# A nanobody against a NIPSNAP domain: the helical face and its neighbouring strand

A phenylalanine on one of the target's helices is the landmark of this site, offering a broad aromatic surface beside an acidic residue and near a hydrophobic stretch of strand. The target is a NIPSNAP domain-containing protein from Chloroflexi bacterium RBG_13_60_13, and the binder is a nanobody, numbered sequentially along its chain. All structures and outcomes here are computed, and none has been confirmed by experiment.

Target sequence: MALFITNTVRIKSGHAQEYLAWVPKIIPIYEKYGVKFHGAFQAAAGEGGTAVYLVSMRDFAAYEDAIQKMQADTAFQAAQKEGGNHIDGNVIQLLVPLPGSAMQ

Starting nanobody: QVQLQESGGGLVQAGGSLRLSCAASGTTSNILATGWYRQAPGKEREFVATITSGGITYYADSVKGRFTISRDNAKNTVYLQMNSLKPEDTAVYYCAVFINSKWIKPYWGQGTQVTVSS

That phenylalanine is the target's F60, initially surrounded by the binder's A33, T50, T52 and Y58. The binder's Y37 and T50 hydrogen-bond to target E64, while CDR3 reaches toward target Y63, I67, Q80 and I92. Every mutation is in the binder, and each trial is built on and compared with the current lead, at first the starting nanobody.

## The CDR loops along F60, I67 and I92

For A33D/I104E in trial 1, predicted binding to the target is lower. In the lead, A33 rests against target F60, and I104 in CDR3 lies among target Y63, I67 and I92. The variant cannot be placed reliably on the target. Both mutations bring a carboxylate to a nonpolar surface, which probably costs hydration without offering a charged partner.

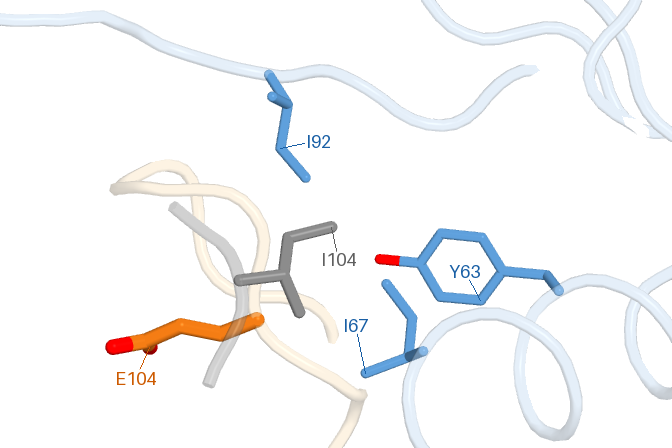
I104E beside target Y63, I67 and I92, with the old side chain gray, the new one orange and target residues blue. The close-ups each come from a single predicted structure, whose polar contacts are dashed; some don't hold up in repeat predictions, and the text doesn't count them.

One would expect the S101N/W103F variant of trial 2 to bind more tightly than the current lead. W103 contacts target Q80, whereas F103 also reaches target W22, suggesting that the smaller ring seats well there. S101 only grazes target N90, and N101 has no lasting contact. Nearby, binder K102 gains a hydrogen bond to the target's I87 backbone, and binder P106 settles against target I67 and Q71. The credit cannot be divided, and both mutations are carried forward.

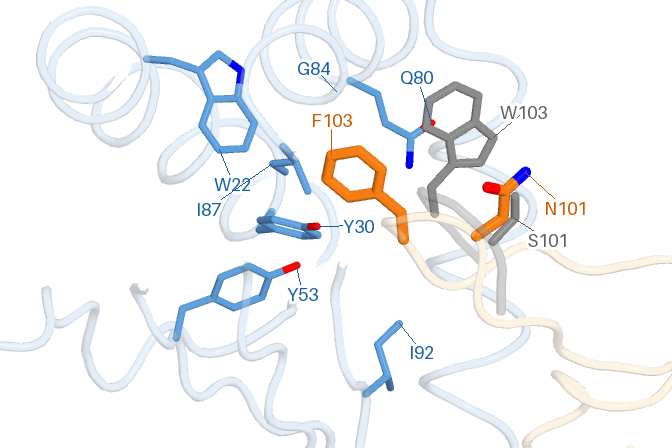
W103F and S101N, with target residues including W22, Y30, Q80 and I87.

In trial 3, the T50V/N100H variant's affinity is estimated to be far below that of the current lead, and no dependable bound structure emerges. T50 lies against target F60, while N100 hydrogen-bonds to target N90 and contacts I92. Valine removes a hydroxyl near target E64, and histidine replaces a compact amide with a ring. Either could upset the polar pairing.

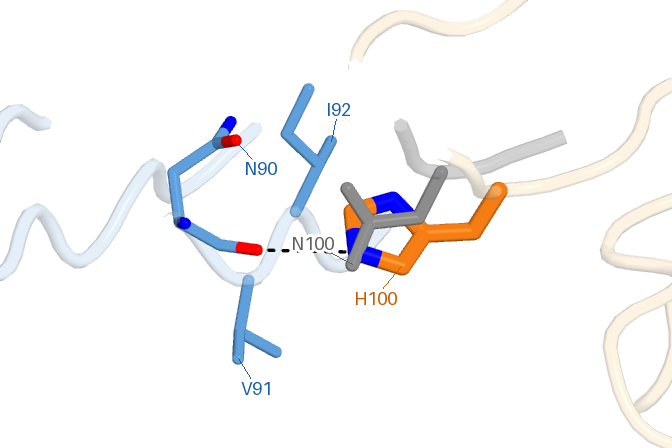
N100H near target N90, V91 and I92.

With L32F/T52F in trial 4, the binder is expected to bind much less tightly. L32 in CDR1 meets target I92, and T52 in CDR2 meets target F60. Phenylalanine suits such partners chemically, yet the variant's position becomes uncertain. These already occupied spaces may lack room for the rings.

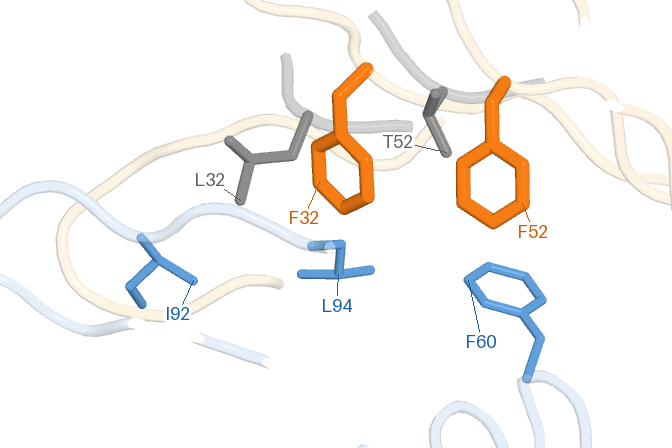
L32F and T52F with target F60, I92 and L94.

For F103L/P106L in trial 5, modelled binding is far lower, with no convincing arrangement of the complex. The lead has F103 against target W22 and Q80, and P106 against target I67 and Q71. Leucine keeps both positions hydrophobic but gives up a flat ring at one and a backbone constraint at the other, so shape may matter as much as hydrophobicity.

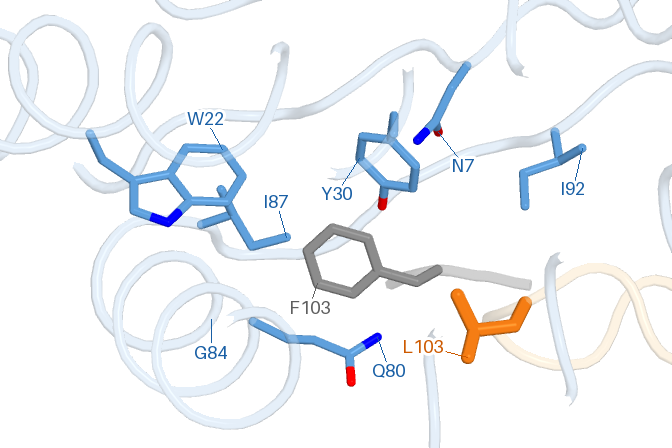
F103L among target residues including W22, Y30, Q80 and I87.

Trial 6 makes F98L/I104V, which one would expect to bind more tightly than the current lead. Position 98 shifts from target E64 to Y63, a more natural partner for a nonpolar side chain. Position 104 trades target Y63 for I67 and keeps I92. The smaller side chains seem to share this surface better, even though binder K102 loses its contact with target G84's surface and a backbone hydrogen bond to target N7. This pair joins the lead.

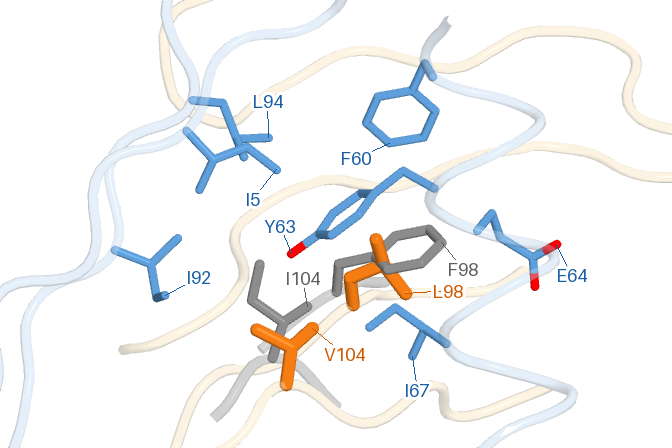
I104V and F98L with target residues including Y63, E64, I67 and I92.

## The surface around Q80, I87 and N90

The affinity of F103W/K105E in trial 7 is estimated to be far below the current lead's, and the binding mode is unresolved. F103 now contacts target W22, Q80 and I87, while K105 only brushes target I67, Q71 and Q80. Tryptophan was compatible with a bound structure in the starting design, so the charge reversal is a suspect, although K105's faint contacts do not explain such a drop.

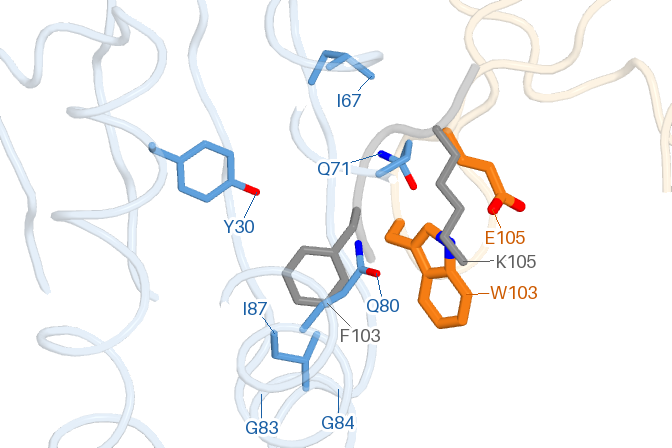
F103W and K105E laid onto the earlier design's pose, near target I67, Q71, Q80 and I87.

With A33L/F103D in trial 8, the binder is expected to bind much less tightly and has no well-defined placement. A33 is only just in reach of target F60, and leucine may be too large for that gap. Aspartate replaces the ring lying against target W22, Q80 and I87 with a short, charged group, plausibly a poor match.

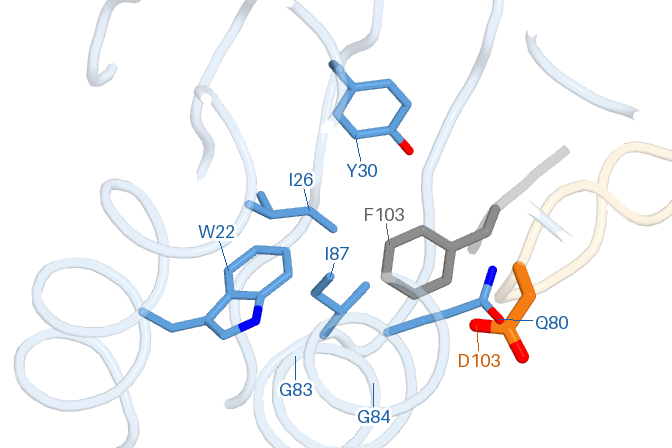
F103D laid onto the earlier design's pose, among target W22, I26, Q80 and I87.

For L32G/K105Y in trial 9, predicted binding is far lower, and the model does not settle on a complex. Glycine removes the side chain that covers target I92 and may loosen CDR1. Tyrosine adds bulk where K105 merely skims target I67, Q71 and Q80. Their separate effects are unknown.

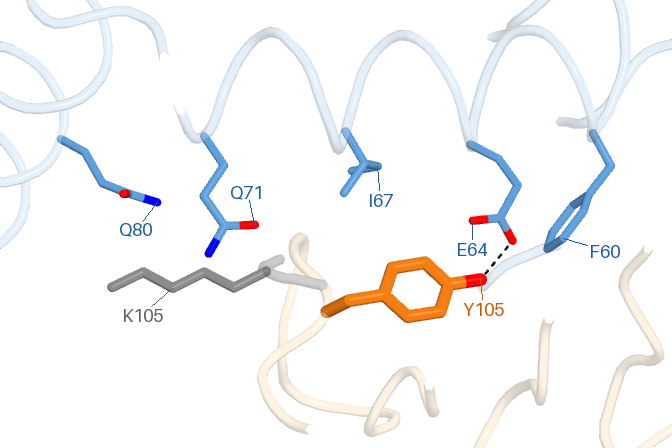
K105Y near target E64, I67, Q71 and Q80.

One would expect N101S/K102R in trial 10 to bind far more weakly than the current lead, and its structure on the target is unreliable. N101 hardly reaches target N90. K102 is much more involved, hydrogen-bonding to the target backbone at G84 and I87, lying along I87, and bonding to N90 through its own backbone. Arginine keeps the charge, but its broad, flat tip may not fit where lysine's amine does. Serine was present at the start, which makes arginine the likelier cause.

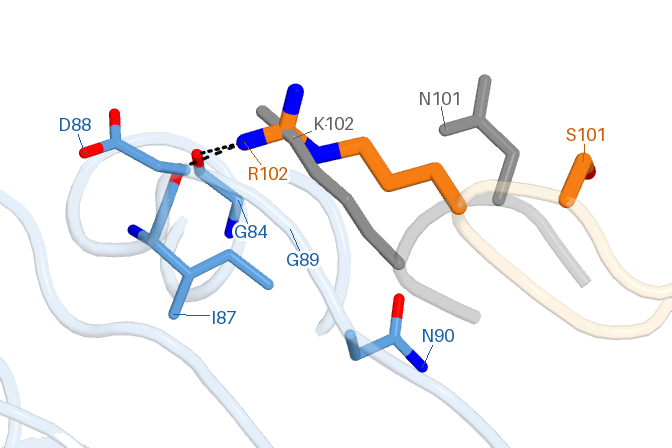
K102R and N101S beside target G84, I87, D88 and N90.

In trial 11, Y58V/N100K has an estimated affinity far below that of the current lead, with no trustworthy docking. Valine removes the ring that meets target F60. Lysine replaces the amide that bonds to target N90 and rests on I92. As with histidine earlier, a larger residue at 100 may fit poorly against the strand, though neither is tested alone.

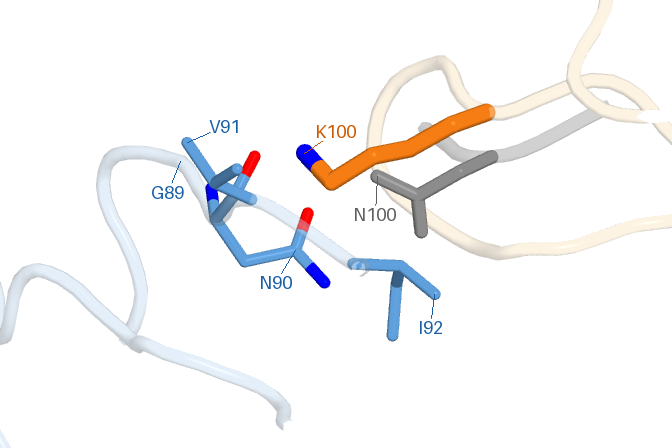
N100K laid onto the earlier design's pose, beside target N90, V91 and I92.

## CDR2 and the surface around F60

With I56F/Y58Q in trial 12, the binder is expected to bind much more tightly. I56 has no consistent target contact, but F56 reaches target M1, F60 and V96. Y58 simply lies against F60, whereas Q58 fits along target D59, F60 and A61, hydrogen-bonding to D59 and to the backbone of F60 and A61. The pair appears to divide the work, with a ring covering the hydrophobic patch and an amide satisfying the start of the helix. Binder Y37 also moves its packing from target E64 to Q68, gaining a hydrogen bond there, and T50 shifts from F60 to E64. Both mutations are kept.

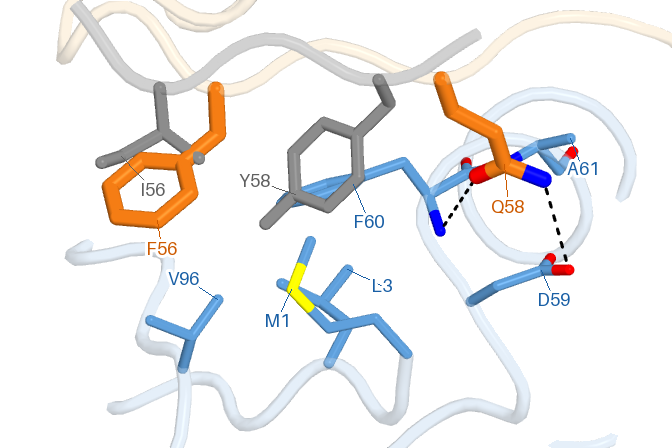
Y58Q and I56F with target M1, D59, F60, A61 and V96.

For T50K/F103H in trial 13, computed binding is far lower, and the complex is poorly defined. T50 sits against target E64 and hydrogen-bonds to it. Lysine could in principle pair with that acid but may be too long at such close range. Histidine keeps a ring at 103, though a more polar one, perhaps less suited to target W22 and I87.

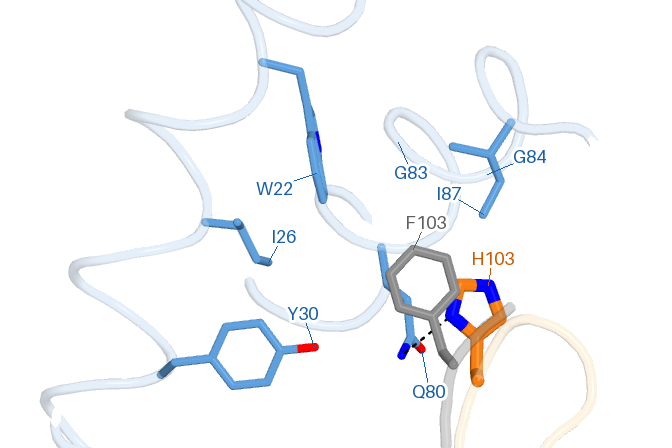
F103H among target residues including W22, I26, Q80 and I87.

One would expect T50S/F56L in trial 14 to bind more weakly than the current lead. S50 preserves the hydrogen bond to target E64 and now touches F60, as does binder A33. L56, however, only grazes target V96, giving up the phenylalanine's coverage of M1 and F60. That lost coverage is the more apparent explanation.

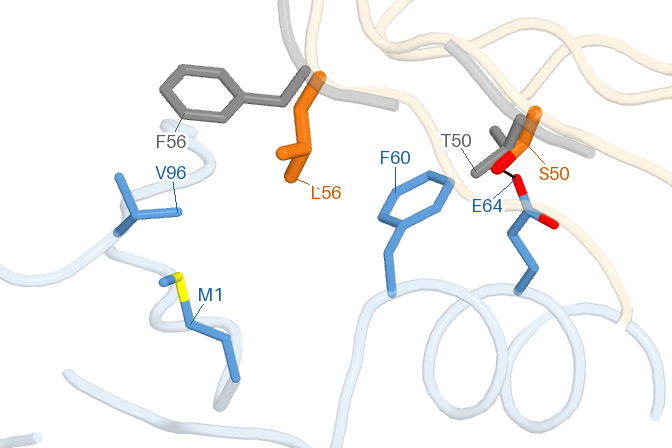
T50S and F56L with target M1, F60, E64 and V96.

The Q58F/F103W variant of trial 15 is estimated to have lower affinity than the current lead. F58 contacts target M1 and F60 but cannot form glutamine's side-chain hydrogen bonds. W103 keeps target W22 and Q80 and exchanges I87 for I26. Binder Y37 also loses target Q68, and T50 loses its bond to E64. The new hydrophobic contacts apparently do not repay the polar losses.

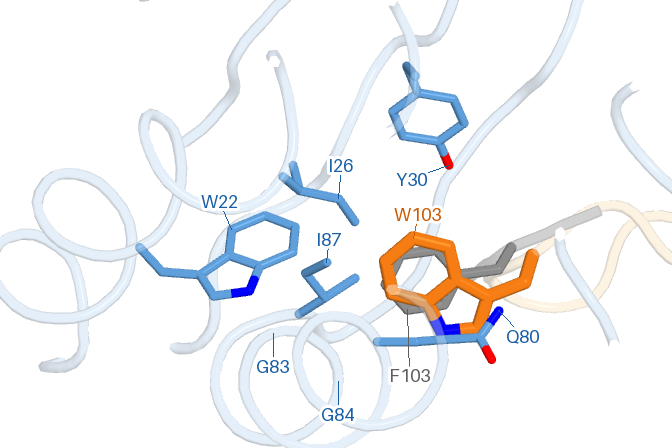
F103W with target residues including W22, I26, Q80 and I87.

With Q58Y/N101S in trial 16, which restores two starting residues, the binder is expected to bind much less tightly. Y58 touches only target F60, without the hydrogen bonds of Q58, and binder F56 loses its own contact with F60. Binder L98 and F103 also lose target I67 and I87, respectively. Position 101 grazes target N90 either way, so the contacts point mainly to 58.

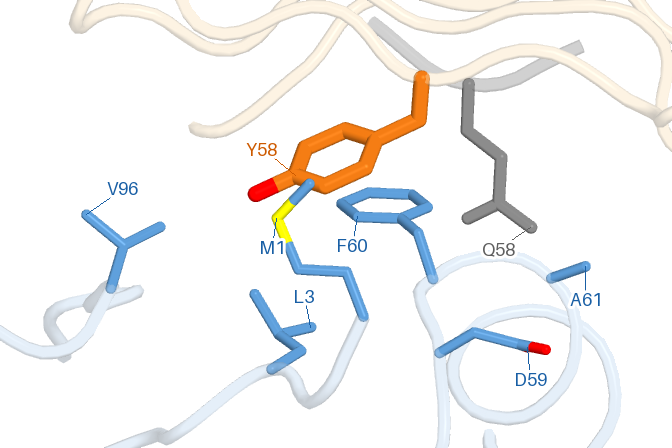
Q58Y with target M1, D59, F60, A61 and V96.

For L32V/F56M in trial 17, predicted binding is far lower. V32 meets target L94 instead of I92, and M56 retains target F60 but loses M1 and V96. Binder V104 also slips off I92, and Q58 no longer rests against F60. The substitutions stay nonpolar, but they seem to leave both hydrophobic patches less well covered.

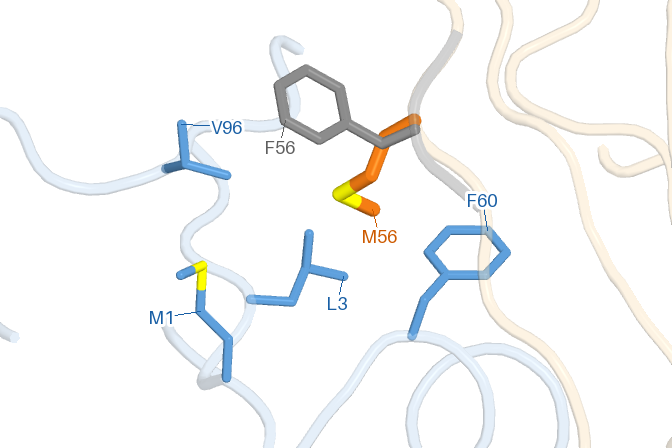
F56M with target M1, L3, F60 and V96.

## What the target asks of a binder

The best design comes from trial 12 and carries I56F/Y58Q/F98L/S101N/W103F/I104V. It is predicted to bind far better than the starting nanobody, with a confidently modelled interface.

Final nanobody: QVQLQESGGGLVQAGGSLRLSCAASGTTSNILATGWYRQAPGKEREFVATITSGGFTQYADSVKGRFTISRDNAKNTVYLQMNSLKPEDTAVYYCAVLINNKFVKPYWGQGTQVTVSS

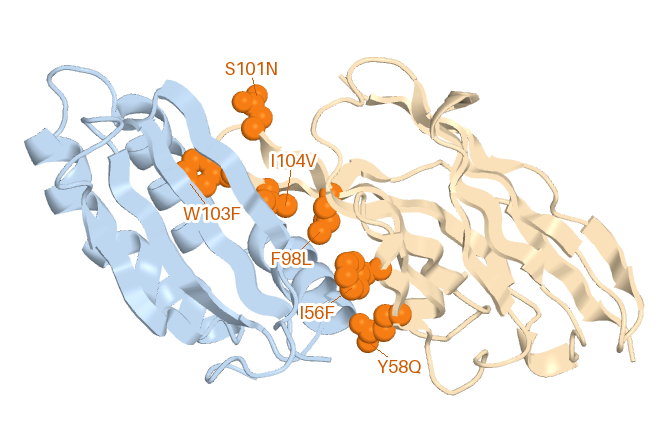
The whole final complex, with the target pale blue, the binder pale orange and side chains that differ from the start as orange spheres.

Around target F60, the predictions favor an aromatic ring at binder position 56 to span M1, F60 and V96, and glutamine at 58 to bond with D59 and the adjoining backbone. Compact T52 and framework F47 complete this patch against target F60 and A61. The hydroxyls of binder T50 and Y37 serve target E64, with Y37 also reaching Q68.

Across target Y63, I67 and I92, they favor moderately sized aliphatic residues: L98, V104 and L32 in the binder. Further along CDR3, the preferred set is N100 for target N90, K102 for the G84 and I87 backbone, F103 for W22, Q80 and I87, and P106 for Q68 and Q71.

The predictions argue against acids on the hydrophobic patches, extra bulk at binder positions 32, 33, 50, 52 and 100, non-aromatic replacements at 56, and rings in place of Q58. Because every trial pairs two mutations, each of these single-position preferences remains an inference.